# Fitting a nanobody to a DUF336-domain protein

An arginine sits on a loop of the target, a DUF336-domain-containing protein, offering a positive charge and several hydrogen-bond donors. The site around it also takes in strands, a second loop and a helix bearing glutamates. The binder is a 123-residue nanobody.

Target sequence: MKQTPNSTLPANHAAMASPNNLTTAQRTSKLQSKNPIMTTRSPPQLSLKGARIALAASEAKATSLGIDMNIAIVDASTHLVAFSRMPNAKITSINIAIDKAFTAAGHRIGTHMYKEAVWPGGPAFGLGTSNGGRFVTIGGGLPVVDGEGRVVGAVGVSTGTPAQDEVVARAGVEAVEKVLRDEGKVKAKL

Starting nanobody: QVQLVETGGGLVQAGGSLRLSCVASGGTVIFVAMGWFRQAPGKERDFVAGINWWTGNTYYQDSVKGRFTISRDNAKNTVYLQMNSLKPEDTAVYYCKARSALLSDDDDDADVWGRGTLVTVSS

Backbone model:
Amino acid sequence: MKQTPNSTLPANHAAMASPNNLTTAQRTSKLQSKNPIMTTRSPPQLSLKGARIALAASEAKATSLGIDMNIAIVDASTHLVAFSRMPNAKITSINIAIDKAFTAAGHRIGTHMYKEAVWPGGPAFGLGTSNGGRFVTIGGGLPVVDGEGRVVGAVGVSTGTPAQDEVVARAGVEAVEKVLRDEGKVKAKL
Amino acid sequence: QVQLVETGGGLVQAGGSLRLSCVASGGTVIFVAMGWFRQAPGKERDFVAGINWWTGNTYYQDSVKGRFTISRDNAKNTVYLQMNSLKPEDTAVYYCKARSALLSDDDDDADVWGRGTLVTVSS
Repeated sequence: MKQTPNSTLPANHAAMASPNNLTTAQRTSKLQSKNPIMTTRSPPQLSLKGARIALAASEAKATSLGIDMNIAIVDASTHLVAFSRMPNAKITSINIAIDKAFTAAGHRIGTHMYKEAVWPGGPAFGLGTSNGGRFVTIGGGLPVVDGEGRVVGAVGVSTGTPAQDEVVARAGVEAVEKVLRDEGKVKAKL
Repeated sequence: QVQLVETGGGLVQAGGSLRLSCVASGGTVIFVAMGWFRQAPGKERDFVAGINWWTGNTYYQDSVKGRFTISRDNAKNTVYLQMNSLKPEDTAVYYCKARSALLSDDDDDADVWGRGTLVTVSS
């Protein structure tokens, strides 16, 4: 977290007129700085360029497994950014791939985590029928996390088994996260 | 509720190795990421390594690449830092951090910090 380097003097002090120094607390808090709360915010969102990197890597992985798949990329607001239907992908899993990406970005989790929590008697039973049925609790959705620990989007994959879908989604996430590591602005702040 | 407890710090000779562990307990917080930071005397807290909790993908500060390895055990809610080829400049208090999935990424309370463990590398 970066800090504004200036002007955090106590508001009710004439000593705040000391014109050239941050308080000791302000200098120390650079280690623990907070962003000011704003009426709007601009969180990082996976761009179309980033989505194309994920698609290319996931398509290559699906090809190496010998399985054509549906591959969906959403941003942090869960909006679809890019989609690929490989030629022989299962048509009935187009929306499943999109909704795996939606679930991973929206809940900020891998969609494989639900397991028995969503079975009858589990604490999340009913999740799959909530929100118009958009939540998908089947493996194959994974969040893209930047170097500051922020979820910037997600990859959702469907047609194979959940394990195969997850392997293909992981390839897309890994490719994007590699680029995020290499971009100078986002290093090293998890 | 969630607490992070680091272990594995200590005194080691230059060129040696240490393994730090960070166990998350006391809550139901679902994580996006976990990582390690360090603070050397007189310096600001600095990032060391991080891991995407869901994929296992890792991030490293350039100065530790090839020497340090972050890993995780999801079943134990634990993250590890294997530190090899240690140098005197690695001397610092090492802190574990976790990023909650339940809070906005802009929320300063999204991060949980451990108390730290001291690593001293003698020349």

All structures here are computed, and every effect on binding is a judgment drawn from a modelled interface, not a measurement. Each variant is built on and compared with the incumbent, the best design so far. Substitutions are always in the binder, whose residues are numbered sequentially rather than by an antibody scheme.

## 1. Gly56Pro, Arg99Lys and Ser100Arg

What happens when CDR2 and CDR3 change together? Gly56 grazes target Arg170, Arg99 hydrogen-bonds to the backbone of target Glu148 and Gly149, and the Ser100 backbone bonds to target Arg108.

The combination is predicted to be strongly deleterious, with no reliable pose. Proline may strain CDR2, or the new arginine may repel target Arg108, but the effects cannot be separated.

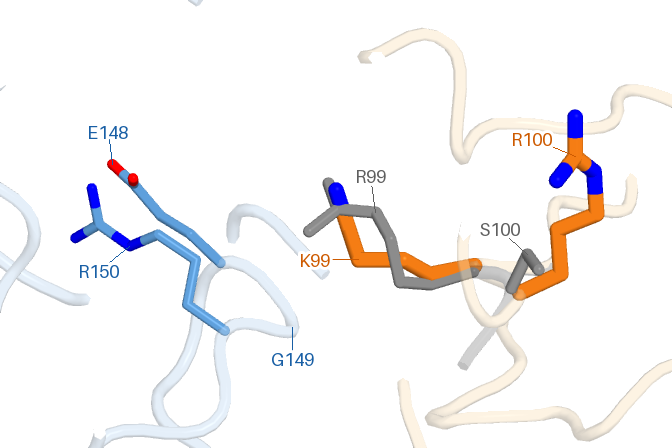
Arg99Lys and Ser100Arg on the earlier pose near target Glu148, Gly149 and Arg150, with old side chains gray, new ones orange and target residues blue. These views use one predicted model apiece and draw its polar contacts as dashes; the description keeps to bonds found in a majority of the models.

## 2. Asn57Ser, Ser104Asn and Asp108Asn

How do three polar exchanges fare? In CDR2, Asn57 packs against target Glu174 and Glu177 and hydrogen-bonds to the latter. In CDR3, Ser104 brushes target Arg41, and the binder's Asp108 rests against target Lys34.

The set is predicted to be neutral, so the incumbent stays. Ser57 keeps the Glu177 bond, and the two asparagines largely repeat the old contacts. As the pose shifts, binder Arg115 meets target Pro19, while Arg99 and Ser100 lose bonds to target Gly149 and Arg108. Gains and losses may cancel.

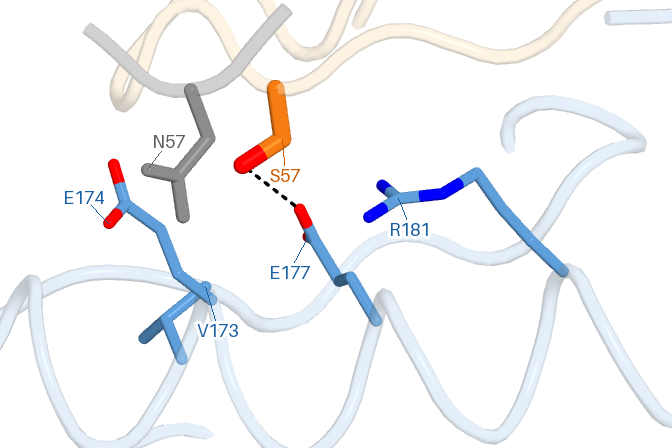
Asn57Ser beside target Glu174 and Glu177.

## 3. Asn57Val

Can a nonpolar side chain replace Asn57, which bonds to target Glu177?

Valine is predicted to be strongly deleterious, and the complex has no dependable pose. Unlike asparagine or serine, its side chain cannot donate a hydrogen bond, which probably leaves the glutamate short of a partner.

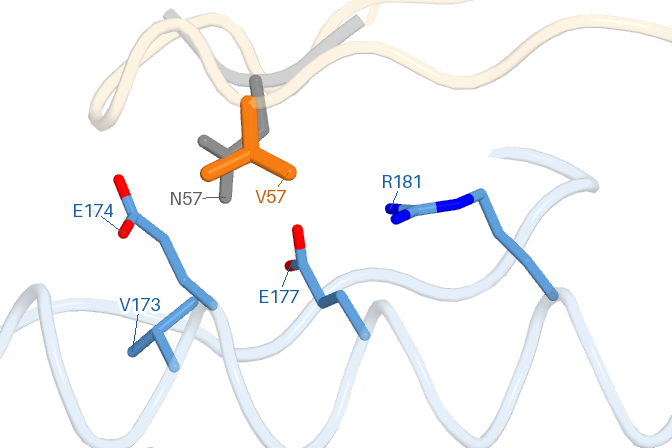
Asn57Val beside target Glu174 and Glu177.

## 4. Trp54Phe

Trp54 in CDR2 bonds to the backbone of target Arg108 and lies against target Ile109, Gly110, His112, Met113 and Pro143. What does a smaller ring do here?

The prediction is strongly deleterious, with no trustworthy placement. Phenylalanine lacks the indole NH, so losing a bond to the target backbone may be part of the cause.

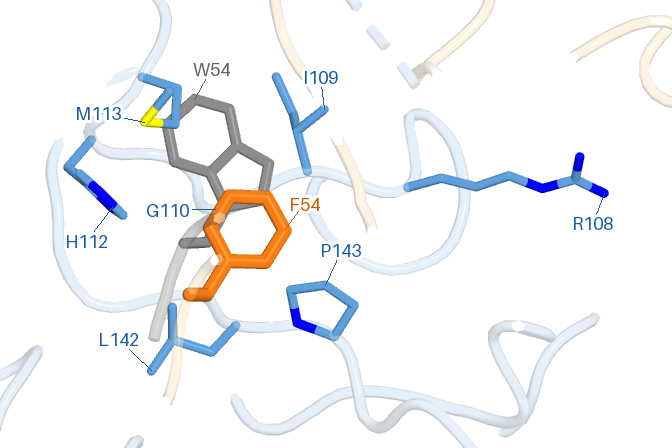
Trp54Phe among target Arg108, Ile109, Gly110, His112, Met113 and Pro143.

## 5. Ala33Phe, Trp54Arg and Tyr59His

Ala33 in CDR1 lightly touches target Val145 and Gly149, and Trp54 covers the Ile109 loop. Tyr59 in CDR2 bonds to the backbone of target Val145 and packs against Asp146, Gly147 and Arg181. How does replacing all three turn out?

Together they are predicted to be severely deleterious, leaving the pose uncertain. Phenylalanine may crowd the interface, and histidine may fall short of the tyrosine's bond.

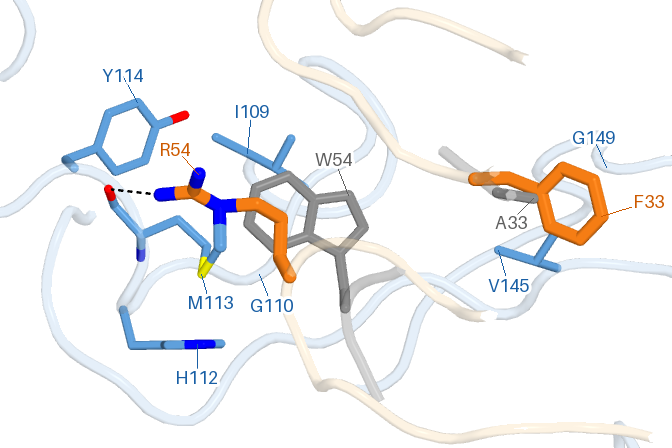
Trp54Arg and Ala33Phe near target Ile109, Met113, Val145 and Gly149.

## 6. Arg99Gln

Can glutamine stand in for Arg99, which bonds to the backbone of target Glu148 and Gly149?

This single substitution is predicted to be strongly deleterious, and no credible pose emerges. Being shorter and uncharged, glutamine probably cannot engage that loop as the guanidinium group does.

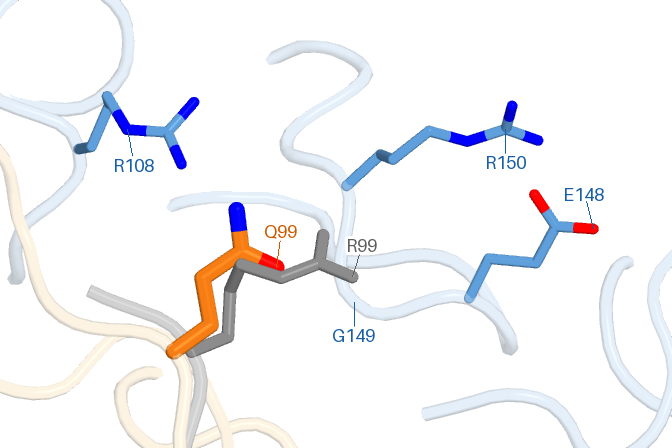
Arg99Gln on the earlier pose near target Glu148 and Gly149.

## 7. Trp54Ile and Lys97Leu

Trp54 spans the target's Arg108 to Met113 stretch, while Lys97 in CDR3 makes no lasting contact. What do two aliphatic replacements bring?

A strongly deleterious effect is predicted, without a settled pose. Isoleucine offers no side-chain hydrogen bond, though Leu97 could also disturb CDR3.

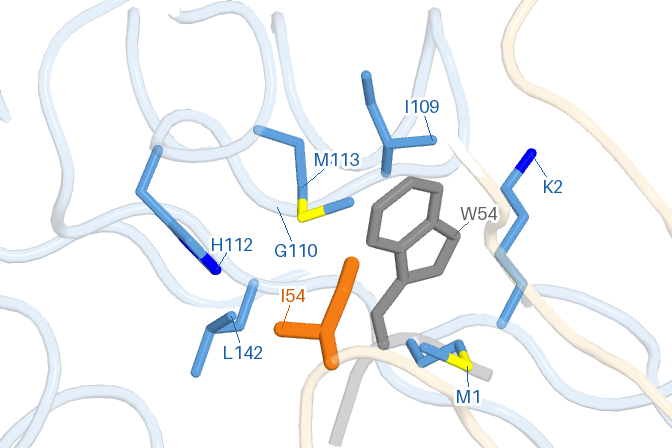
Trp54Ile near target Ile109, Gly110, His112 and Met113.

## 8. Trp54Tyr, Asn57Asp and Ala101Tyr

Trp54 bonds to the backbone of target Arg108, Asn57 to target Glu177, and the backbone of CDR3 Ala101 to Arg108. How are two tyrosines and an acid received?

The trio is predicted to be highly deleterious and cannot be placed reliably. Repulsion between Asp57 and the target's glutamates is plausible, but either tyrosine could contribute.

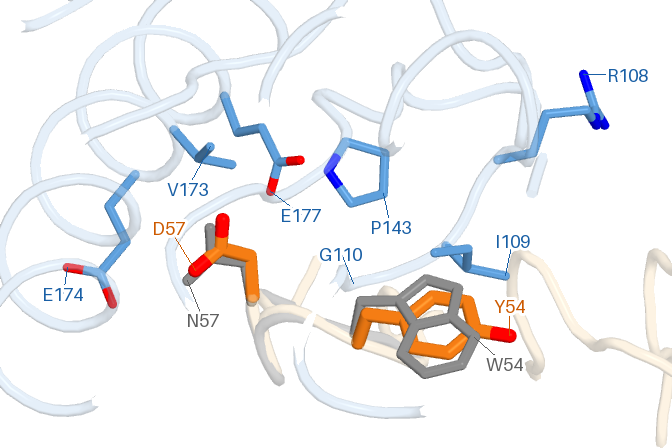
Trp54Tyr and Asn57Asp on the earlier pose near target Arg108, Pro143, Glu174 and Glu177.

## 9. Thr58Ala

Thr58 in CDR2 bonds to target Arg181 through its backbone. What comes of trimming its side chain?

Alanine is predicted to be beneficial, and this variant becomes the incumbent. The backbone bond survives and the pose shifts. The contacts do not explain the gain.

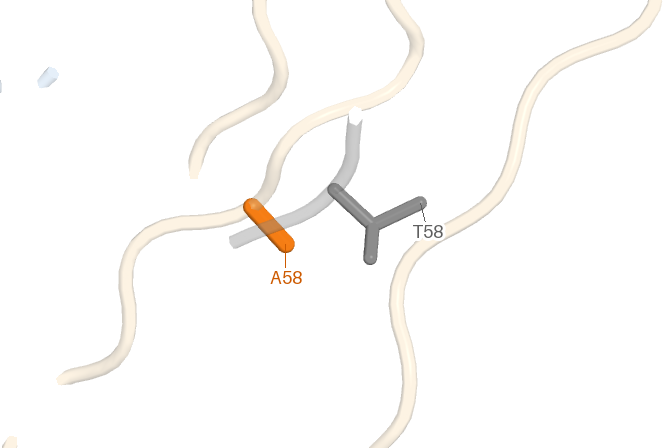
Thr58Ala, with no target residue near enough to draw.

## 10. Tyr59Ser and Ala101Arg

Tyr59 bonds to the backbone of target Val145, while Ala101 bonds to and now packs against target Arg108. What if the first shrinks and the second grows?

The pair is predicted to be strongly deleterious, with no convincing pose. Serine probably cannot match the tyrosine's reach, and Arg101 would bring positive charge close to Arg108.

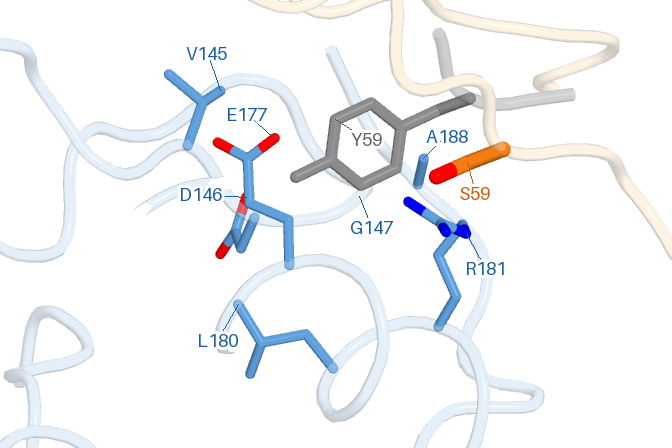
Tyr59Ser near target Val145, Asp146, Gly147 and Arg181.

## 11. Ala33Phe, Gly50Leu and Tyr59Arg

Ala33 skims target Val145 and Gly149, Gly50 in CDR2 has no steady partner, and Tyr59 lies against target Asp146, Gly147 and Arg181. What do these three large replacements do?

Their predicted effect is severely deleterious, and the pose is unresolved. Added bulk may crowd the binding face, or Arg59 may repel target Arg181.

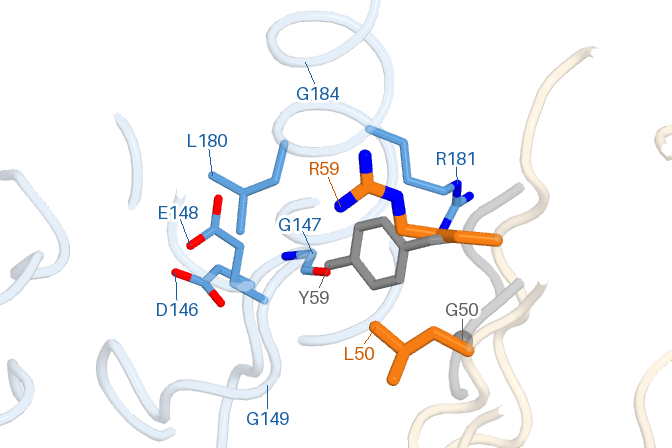
Tyr59Arg and Gly50Leu near target Asp146, Gly147, Glu148 and Arg181.

## 12. Gly35Leu, Ser100Thr and Asp105His

Gly35 in CDR1 has no regular contact, and Ser100 just reaches target Arg108. Asp105 in CDR3 forms a salt bridge with Arg108, packs against target Arg150 and bonds to the Val151 backbone. How does this set compare?

It is predicted to be deleterious. In a shifted pose, Leu35 meets target Glu148, and binder Ala33 and Arg99 pack against Gly149. However, Thr100 and His105 make no steady contact, binder Leu103 loses its bond to Arg108, and binder Asp106 loses its salt bridge to target Arg41. The lost charge pairs probably outweigh the new packing.

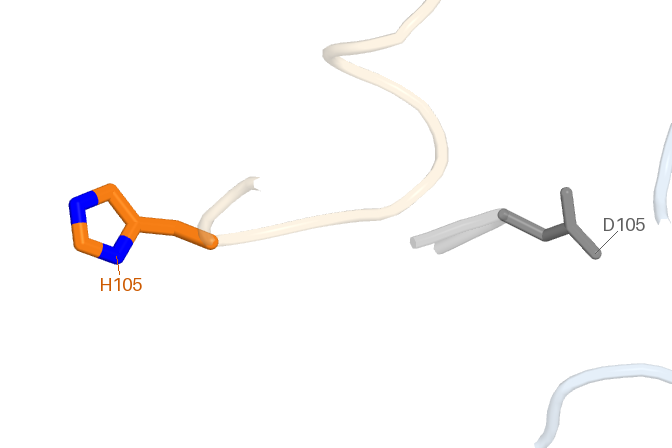
Asp105His, with the old binder laid onto the new pose and no target residue near enough to draw.

## 13. Trp54Val, Tyr59Asp and Ala101Arg

Trp54 and Tyr59 bond to the backbone of target Arg108 and Val145, respectively, and Ala101 sits against Arg108. What follows from changing all three?

This variant is predicted to be strongly deleterious and yields no reliable pose. Removing both aromatic side chains may cost their bonds, while Arg101 again risks repulsion.

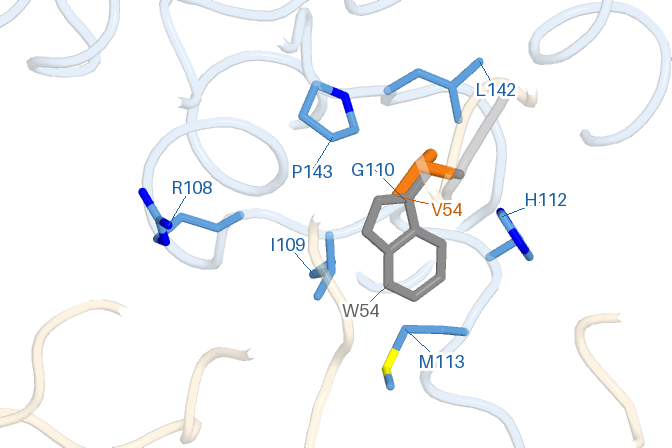
Trp54Val on the earlier pose near target Arg108, Ile109, Met113 and Pro143.

## 14. Asn52Tyr and Asn57Leu

Both CDR2 asparagines bond to target Glu177, and Asn52 also bonds to the Pro143 backbone and touches Val145. Can larger, more hydrophobic residues take over?

The exchange is predicted to be highly deleterious, with no dependable placement. It probably dismantles the compact polar network around Glu177.

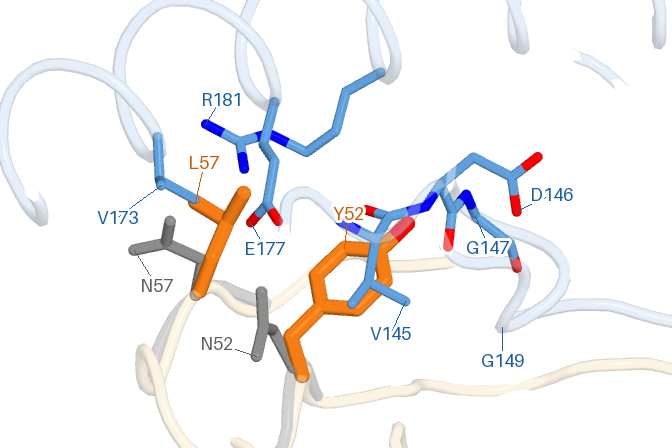
Asn52Tyr and Asn57Leu on the earlier pose near target Val145, Val173 and Glu177.

## 15. Thr55Val and Asn57Ser

Thr55 in CDR2 packs against target Val173, while Asn57 contacts target Glu174 and Glu177. What do valine and serine make of this helix?

The pair is predicted to be beneficial and becomes the incumbent. The pose shifts, and Val55 packs against target Leu142, Val173 and Glu174. Ser57 keeps the Glu177 bond, though binder Asn52 stops packing on that residue. Replacing a hydroxyl with a methyl may suit the nonpolar patch, but neither substitution is tested alone.

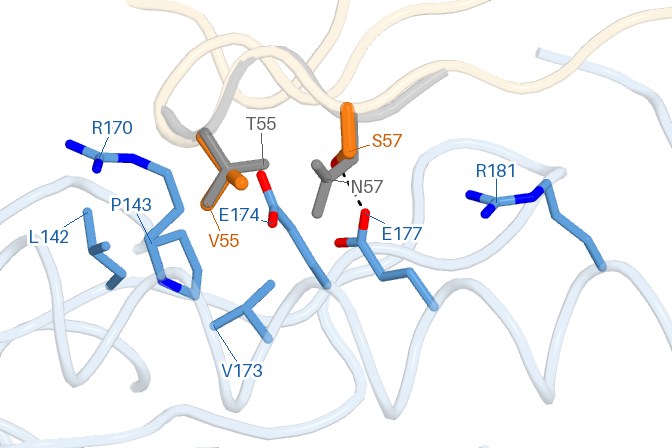
Thr55Val and Asn57Ser near target Leu142, Val173, Glu174 and Glu177.

## 16. Ala98Gln

Ala98 in CDR3 makes no sustained target contact. What does a longer, polar side chain do there?

Glutamine is predicted to be deleterious. It finds no steady partner either, and as the pose shifts, binder Ser100 and Ala101 lose their backbone bonds to target Arg108. The substitution probably acts indirectly by reshaping the loop.

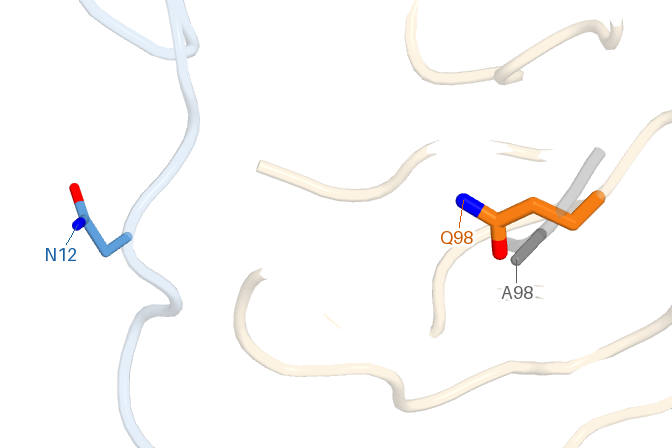
Ala98Gln near target Asn12.

## 17. Ile30Leu, Trp54Ser and Ser104Pro

Ile30 in CDR1 packs against target Met113, Trp54 still covers the Ile109 loop, and Ser104 now bonds to target Arg41. How does this combination fare?

It is predicted to be beneficial and replaces the incumbent. In a shifted pose, Ser54 bonds to the backbone of target Gly110 and packs against Pro143. Leu30 grazes target Ile109, Pro104 grazes Arg108, and binder Val55 leaves Glu174. Serine may preserve a backbone attachment without the bulk, and proline may steady CDR3, but no single substitution can be credited.

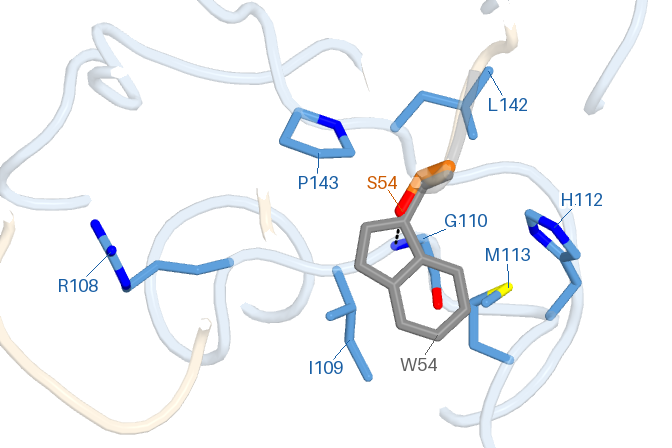
Trp54Ser near target Arg108, Gly110, Met113 and Pro143.

## The resulting design

The best design overall carries Ile30Leu, Trp54Ser, Thr55Val, Asn57Ser, Thr58Ala and Ser104Pro. Its interface is modelled with confidence, and it is predicted to bind far better than the starting nanobody.

Final nanobody: QVQLVETGGGLVQAGGSLRLSCVASGGTVLFVAMGWFRQAPGKERDFVAGINWSVGSAYYQDSVKGRFTISRDNAKNTVYLQMNSLKPEDTAVYYCKARSALLPDDDDDADVWGRGTLVTVSS

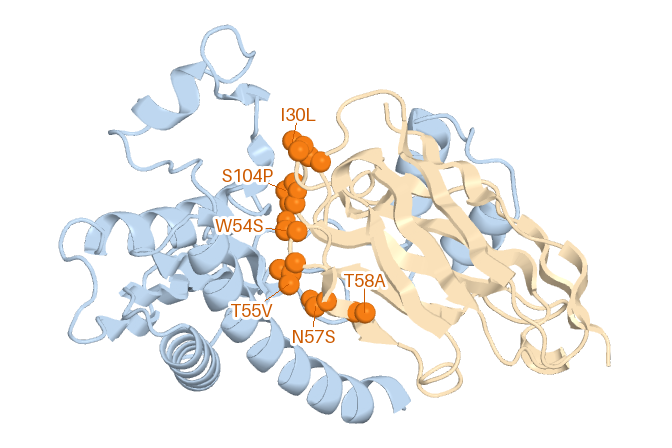
The final complex, with the target pale blue, the binder pale orange and side chains that differ from the start as orange spheres.

## What this target wants

The predictions favor surrounding target Arg108 with binder Val32, the CDR3 backbone at 100, 101 and 103, and an acid at 105. A second acid at 106 pairs with target Arg41. Arginine at 99 and tyrosine at 59 are favored for reaching the backbone of the target's Val145 to Gly149 stretch.

In CDR2, they favor small hydrogen-bond donors at 52 and 57 for target Glu177, valine at 55 against Leu142 and Val173, and alanine at 58. Position 54 accommodates tryptophan or, in the final setting, serine, and both bond to the target backbone.

The models argue against valine at 57, phenylalanine at 54, and glutamine at 98 or 99. Evidence from combined substitutions is less certain, but suggests avoiding bulk at 33 and 50, positive charge at 100 or 101, an acid at 57, and loss of Tyr59 or Asp105.